Substitutions in an antibody Fv modelled against NirD

The target was NirD, the small subunit of a nitrite reductase from Paenibacillaceae; the sequence used may represent one domain of the protein. The site lay mainly on strands near its N-terminus and on the adjoining loops, where hydrophobic and charged side chains are interspersed.

Target sequence: MEQYIVGQISEFPERRGKIFKMGELELAMFKLSDGTVKAVENSCPHKQGKLSEGIVCDGHVYCPLHDWKINLTNGLVQDPDEGCVKTYEVTVESNGNVVLHIDASRLKVS

Starting Fv, heavy chain (HC) and light chain (LC) variable domains: VH: QVQLQESGPGLVAPSQSLSITCTVSGFSLTYYLMNWVRQPPGKGLEWLGMIFVSGAALYNSALKSRLSISKDNSKSQVFLKMNSLHTDDTARYYCARQTFPGLDYWGQGTTLTVSS VL: DIVLTQSPASLSASVGETVTITCRASGNITEMDAWYQQKQGKSPQLLVYSTDDLADGVPSRFSGSGSGTQYSLKINSLQPEDFGSYYCQHWDKSQITFGGGTKLEIK

A model of the two together, with the target as the first chain:
Amino acid sequence: MEQYIVGQISEFPERRGKIFKMGELELAMFKLSDGTVKAVENSCPHKQGKLSEGIVCDGHVYCPLHDWKINLTNGLVQDPDEGCVKTYEVTVESNGNVVLHIDASRLKVS
Amino acid sequence: QVQLQESGPGLVAPSQSLSITCTVSGFSLTYYLMNWVRQPPGKGLEWLGMIFVSGAALYNSALKSRLSISKDNSKSQVFLKMNSLHTDDTARYYCARQTFPGLDYWGQGTTLTVSS
Amino acid sequence: DIVLTQSPASLSASVGETVTITCRASGNITEMDAWYQQKQGKSPQLLVYSTDDLADGVPSRFSGSGSGTQYSLKINSLQPEDFGSYYCQHWDKSQITFGGGTKLEIK
């Protein structure tokens, strides 16, 4: 499990998705009202909508194309729809560093 | 205080190989991607490649056959090797730290002249 | 791969003017990852990231905007220290691409 410092928590906008790129990987990262940061792949499973452009409410993001509701903690699409998105662990350190935790196999760099 | 410093041979003959070292301080290579970028005299910026925390690398597809990027985390050093040098490889070579999505700290660069 | 086309290639303007530099992507992108300023003889410096976010210490007279294939860097009330070259940058999949650059000369 590798760790990447992706920025400071003060650099993350409230209620707006921030795009994070690493090779072929594109993540949508969201700073929530409780100060936590959630990261999911930036593609809705239905029609590939950019989740970074979606509305965030109560720990969920709504896909901008068809309003599929996706839980940001587990990546599951909520009823009545189905599917999932990959999630990525993010922690916020006491000094404000935002740290992505990722297995090197998920980076698709070869 | 974040610092990056490139060092290299300065002058190299055509067909030889380049080896440039980027020494960093104020941060750890175990947390950041690092990039190499070059700039020929009077011209724009050209990305050469990057190295991930794991040591895996991506390269500019047009130059991939001639490039190798590696690092030594314990020495805080990133290495660029380029084989089969041409006079067109004359440029200033920079290392830069990746933040998402940009390159937030750059070294001052080192000039390579490829000439006989 | 995404190609970035900057215009104009060079530009002269007077102190106090407002200038706009454009960067066109060859296909739709979600955002312009960065703009850099490079003063003559110096290393590039990050100016704007994520289309419209100013890097630390960058004056508010700089602003970025755009979507899809069209992105812009705007400099309000041009100052003498703004002389230099400007580059847009995008990371698409496994490749980082810079625009060809815009050289800004102050009259």

Numbering is sequential along each chain, and residues without an HC or LC prefix belong to the target. All structures and binding effects described here were computed, and none was measured experimentally. Each design was built on, and compared with, the best one so far, termed the baseline.

The first design combined HC Y32W in CDR-H1 with LC D33E in CDR-L1 and ranked worse than the starting Fv. HC Y32 had packed against I5, and LC D33 had formed a salt bridge with K21. Both replacements kept the chemical class but enlarged the side chain. The variant could not be placed reliably on the target, and the two effects could not be separated.

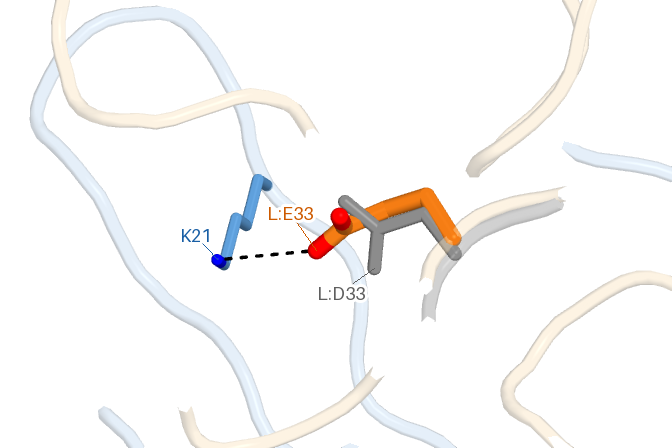
LC D33E near K21, with the old side chain in gray, the new one in orange and target residues in blue. In every panel, a dashed line is a polar contact in that particular model; a bond that most other predictions lack is treated as absent in the text.

HC Y31T, in CDR-H1, was predicted to impair binding severely. The tyrosine had lain against Q3 and I5 while its backbone hydrogen-bonded to that of I5. No dependable pose emerged with threonine, which is probably too small to cover the same stretch of strand.

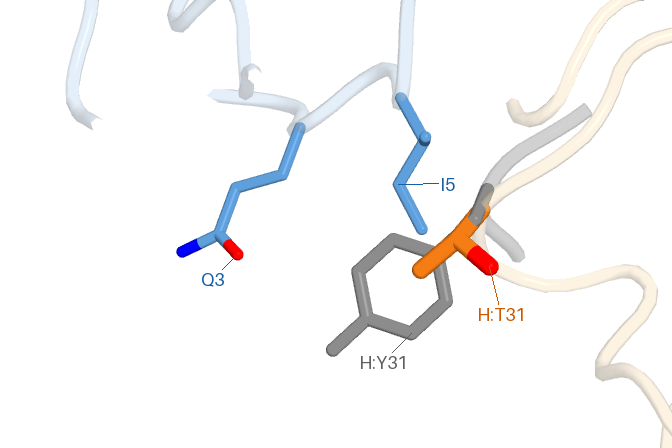
HC Y31T with target residues Q3 and I5.

With HC L58I in CDR-H2, predicted affinity fell. The leucine had packed against V109, near the target's C-terminus, and the variant's binding mode was uncertain. Because the two isomers are similarly hydrophobic, the loss may reflect the branch that isoleucine carries closer to the backbone.

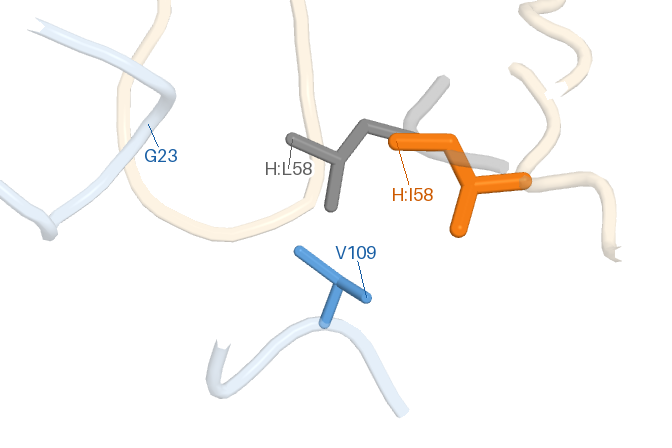
HC L58I with target residues G23 and V109.

HC S54I, also in CDR-H2, ranked worse. The serine had rested against E2 and hydrogen-bonded to it through the backbone. A bulky, branched hydrophobic group may fit poorly beside that glutamate, although the model was too uncertain to show this.

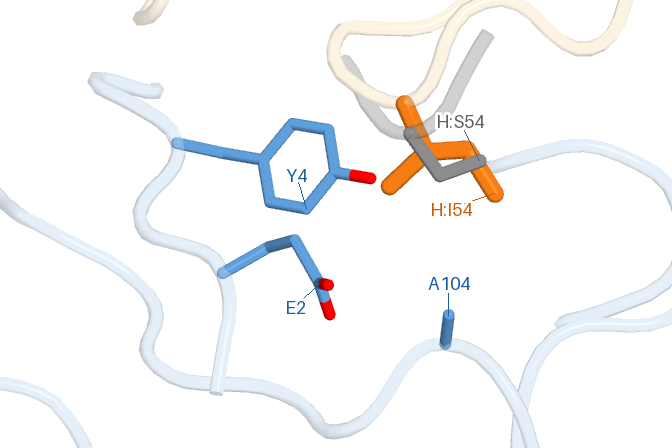
HC S54I with target residues E2, Y4 and A104.

Substituting HC F52W in the same loop lowered predicted affinity sharply. The phenylalanine had occupied a hydrophobic patch formed by M22, L107 and V109. Tryptophan yielded no trustworthy complex, and its larger ring system may have exceeded the available room.

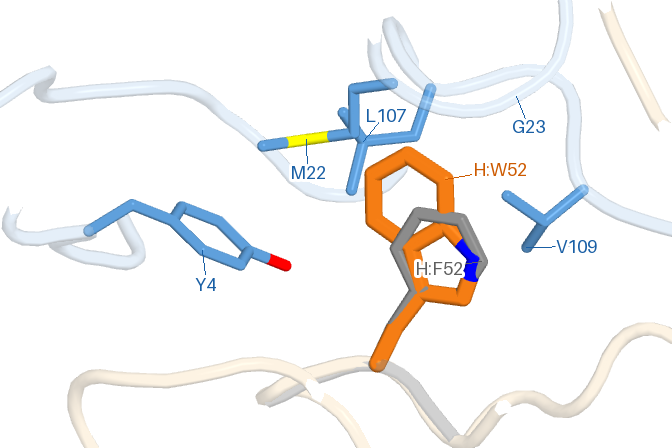
HC F52W, laid onto the earlier design's pose, with Y4, M22, G23, L107 and V109.

HC S54R together with HC F100V, in CDR-H3, ranked far worse. The serine had contacted E2, and the phenylalanine had packed against V6 and F20. Arginine could in principle pair with E2, but no reliable pose was found. Added bulk at the first position, lost aromatic surface at the second, or both could have been responsible.

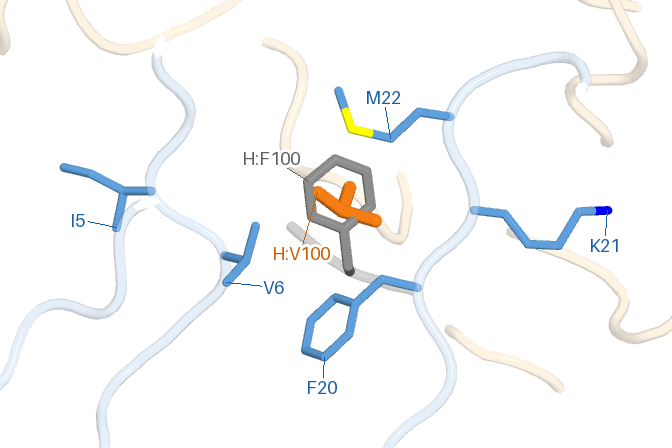
HC F100V with target residues I5, V6, F20, K21 and M22.

A design carrying only HC F100N was predicted to impair binding. Its placement on the target was unresolved, but a small polar amide would be expected to replace the phenyl ring poorly against hydrophobic V6 and F20. The starting Fv remained the baseline.

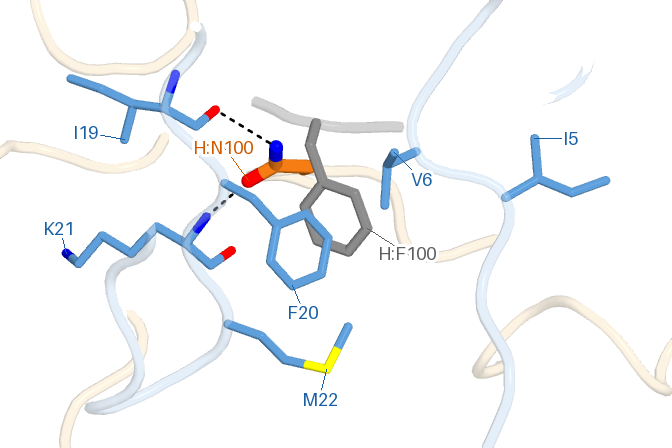
HC F100N with target residues I5, V6, I19, F20, K21 and M22.

Predicted affinity rose with LC E31R in CDR-L1, and this design became the baseline. The glutamate had packed against I19; arginine kept that contact and added a salt bridge with E26, despite lying near the like charge of K50. The pose shifted, bringing HC F100 onto Y4, while packing was lost between HC F52 and M22, LC T30 and I19, and LC W91 and K21. The new charge pair plausibly contributed, though the benefit could not be separated from the rearrangement.

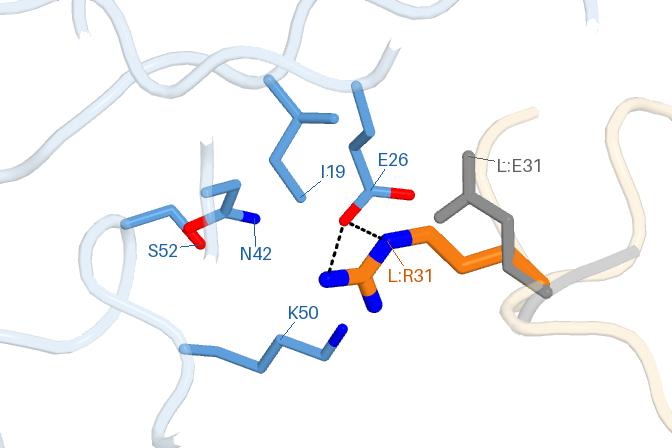
LC E31R, with the old binder laid onto the new pose, near I19, E26, N42, K50 and S52.

Pairing HC F52M with LC R31T left predicted affinity essentially unchanged, and the baseline was retained. Methionine packed against V109, whereas the phenylalanine had touched L107 in this baseline. Threonine gave up I19 and the E26 salt bridge, escaped the proximity of K50 and lay against K21. Elsewhere, LC T30 hydrogen-bonded to E26 and LC S94 made a backbone hydrogen bond with V109, while HC S54 no longer packed against E2. Gains and losses may have cancelled.

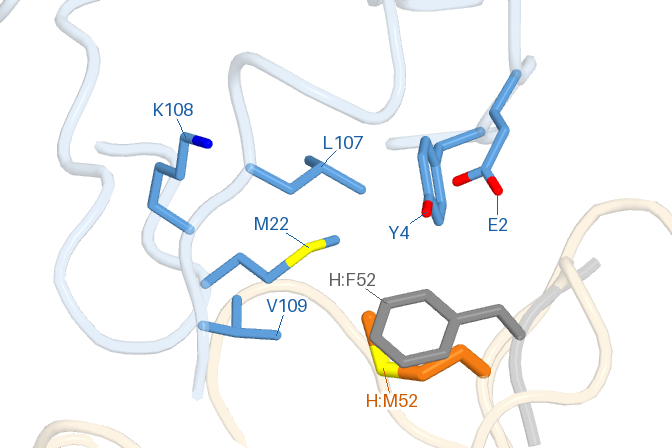
HC F52M with target residues E2, Y4, M22, L107, K108 and V109.

LC T30S in CDR-L1 combined with LC W91Q in CDR-L3 ranked far worse. The threonine had only grazed E26 and K50, while the tryptophan had packed against M22 and G23 and made a backbone hydrogen bond to K21. Both side chains became smaller, but without a credible model of the complex, the loss could not be assigned to either.

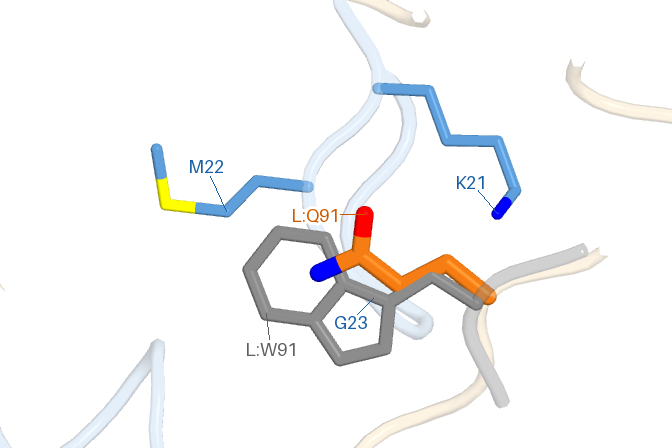
LC W91Q, laid onto the earlier design's pose, with K21, M22 and G23.

HC S54G was predicted to improve binding and was carried forward. The serine had packed against E2 and hydrogen-bonded to it; glycine held E2 through a backbone hydrogen bond alone. HC F52 regained M22, although HC L33 lost its packing against Y4. Taken with the isoleucine and arginine designs, this suggested that the position benefits from minimal bulk or from glycine's backbone freedom.

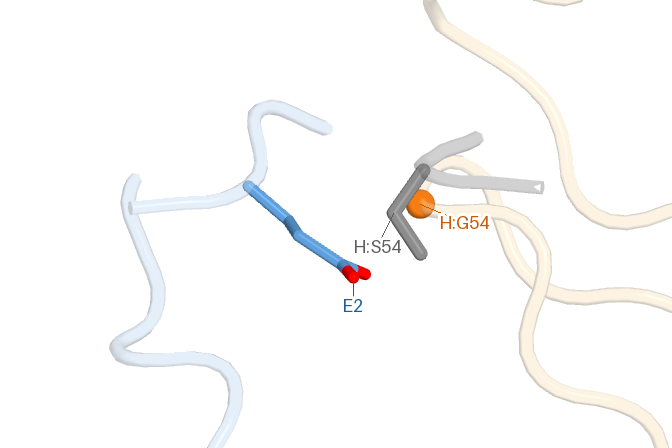
HC S54G beside target residue E2.

The combination of HC P101T in CDR-H3 and LC D92E in CDR-L3 ranked better and became the baseline. The proline had only brushed K21, and the threonine was similarly marginal near E11. The aspartate had sat close to the like charge of E24, whereas glutamate made no persistent target contact. The pose shifted: HC L33 and HC F52 packed against Y4, and HC V53 gained a backbone hydrogen bond to it. HC F100 left Y4 and M22, and HC Y31 lost a hydrogen bond to E93. Relief of repulsion or a less constrained CDR-H3 could have explained the gain, but neither substitution was isolated.

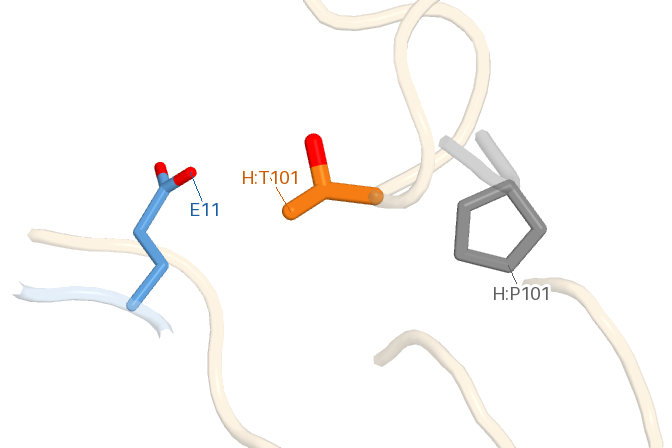
HC P101T near E11, with the old binder laid onto the new pose.

LC R31S caused predicted affinity to fall. In this baseline the arginine packed against R16 and I19, hydrogen-bonded to the backbone of G17 and S52, and formed a salt bridge with E53, apparently outweighing repulsion from R16. Serine made only glancing contact with K21. HC T99 also lost its packing against V6, and HC F100 lost its backbone bond with V6 and its contact with E11, suggesting that the arginine helped seat CDR-H3 in this pose.

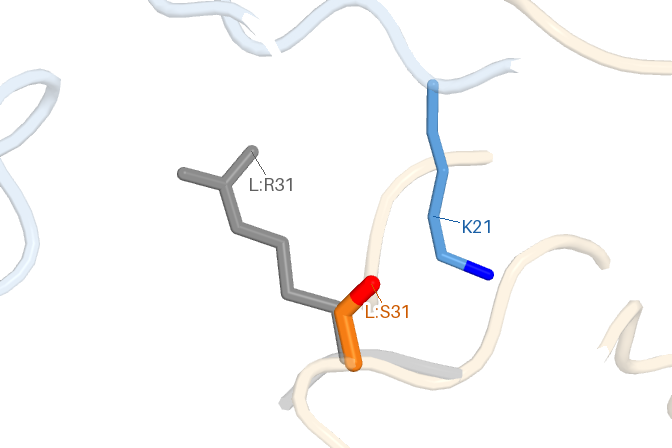
LC R31S near K21, with the old binder laid onto the new pose.

Restoring two starting residues, through HC T101P and LC R31E, ranked worse. Proline lacked even the threonine's light contact with E11, and glutamate replaced the arginine's network with a marginal approach to I19. As the pose shifted, HC T99 and HC F100 again lost interactions with V6, and HC F100 left G7. The resemblance to the serine design pointed toward the missing arginine, although the proline may have contributed.

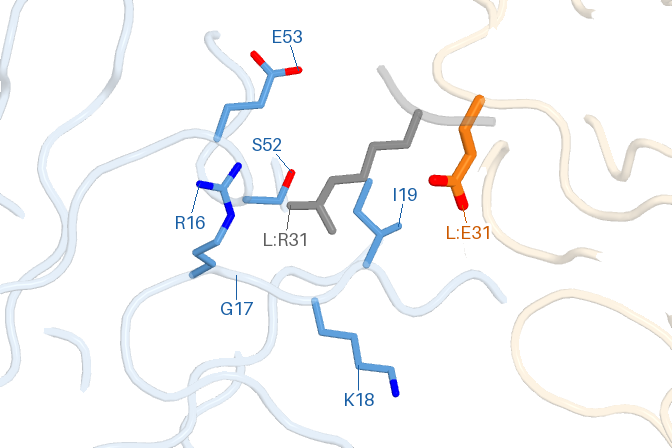
LC R31E with target residues R16, G17, K18, I19, S52 and E53.

HC F52L with HC T101R was predicted to impair binding greatly. Leucine retained only M22 from the phenylalanine's contacts with Y4, M22 and V109. Arginine packed against E11, which threonine had scarcely reached, and formed a salt bridge with it. LC T30 gained I19, but LC E92 approached the like charge of E26, HC V53 lost its hold on E2 and Y4, and HC T99 left V6. The new salt bridge evidently did not offset these changes, which either substitution could have caused.

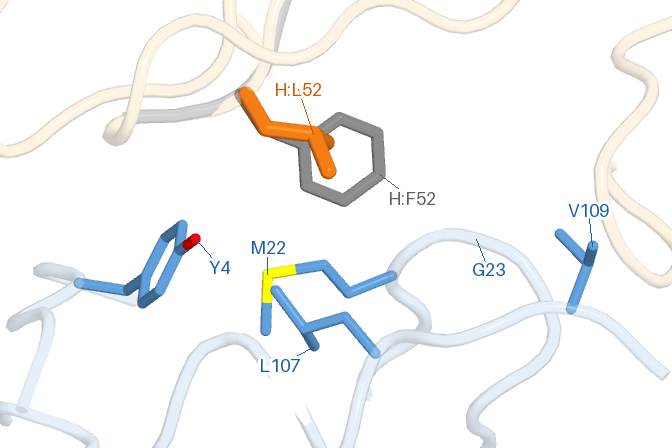
HC F52L with target residues Y4, M22, G23, L107 and V109.

LC W91Q on its own ranked better and was adopted. The tryptophan had packed against K21, M22 and G23. Glutamine kept the K21 packing and backbone hydrogen bond, and traded the remaining contacts for a hydrogen bond to the G23 backbone. HC Q98 also gained a hydrogen bond to the K21 backbone, and LC S94 packed against G23. A slimmer polar side chain thus appeared to suit this exposed backbone. The earlier poor result with this substitution may have reflected LC T30S or the different baseline.

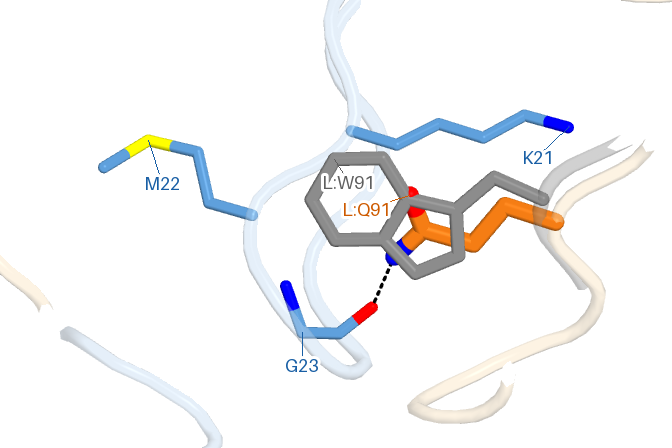
LC W91Q with target residues K21, M22 and G23.

This was the best design overall. It carried HC S54G, HC P101T, LC E31R, LC W91Q and LC D92E, ranked far better than the starting Fv and had a confidently predicted interface.

Final sequence: VH: QVQLQESGPGLVAPSQSLSITCTVSGFSLTYYLMNWVRQPPGKGLEWLGMIFVGGAALYNSALKSRLSISKDNSKSQVFLKMNSLHTDDTARYYCARQTFTGLDYWGQGTTLTVSS VL: DIVLTQSPASLSASVGETVTITCRASGNITRMDAWYQQKQGKSPQLLVYSTDDLADGVPSRFSGSGSGTQYSLKINSLQPEDFGSYYCQHQEKSQITFGGGTKLEIK

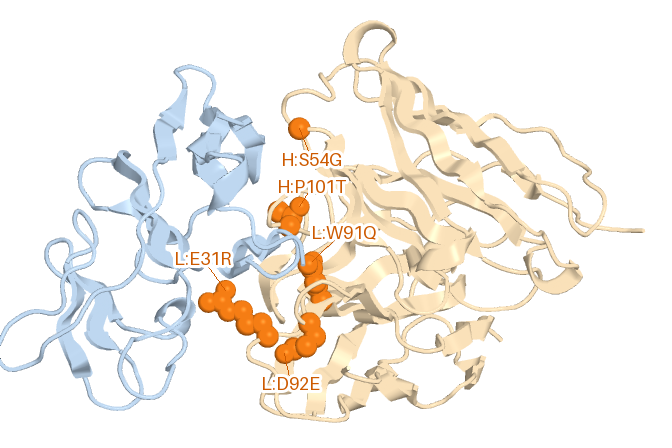
The final complex, with the target in pale blue, the binder in pale orange and side chains that differ from the start as orange spheres.

The predictions favored aromatic and hydrophobic coverage by the heavy chain: HC Y31 and HC Y32 on I5, HC F52 on M22, L107 and V109, HC L58 on V109, and HC F100 against V6, F12 and F20. Backbone hydrogen bonds from HC Y31, HC V53, HC G54 and HC F100 secured the N-terminal strand, with glycine preferred beside E2. On the light chain, they favored a long cationic residue at LC 31, reaching E53 and nearby backbone, and glutamine at LC 91 beside K21 and G23. LC D33, LC D52 and LC D53 paired with K21, R16 and K18, respectively, in the final model. HC T101 and LC E92 were supported only as a pair.

The predictions disfavored bulk at HC 54, isoleucine at HC 58, small polar residues at HC 31 or HC 100, tryptophan at HC 52 and, in the later pose, serine at LC 31. Methionine at HC 52 was tolerated in one combination, while the design with leucine there showed that an added salt bridge need not raise predicted affinity when strand contacts are lost.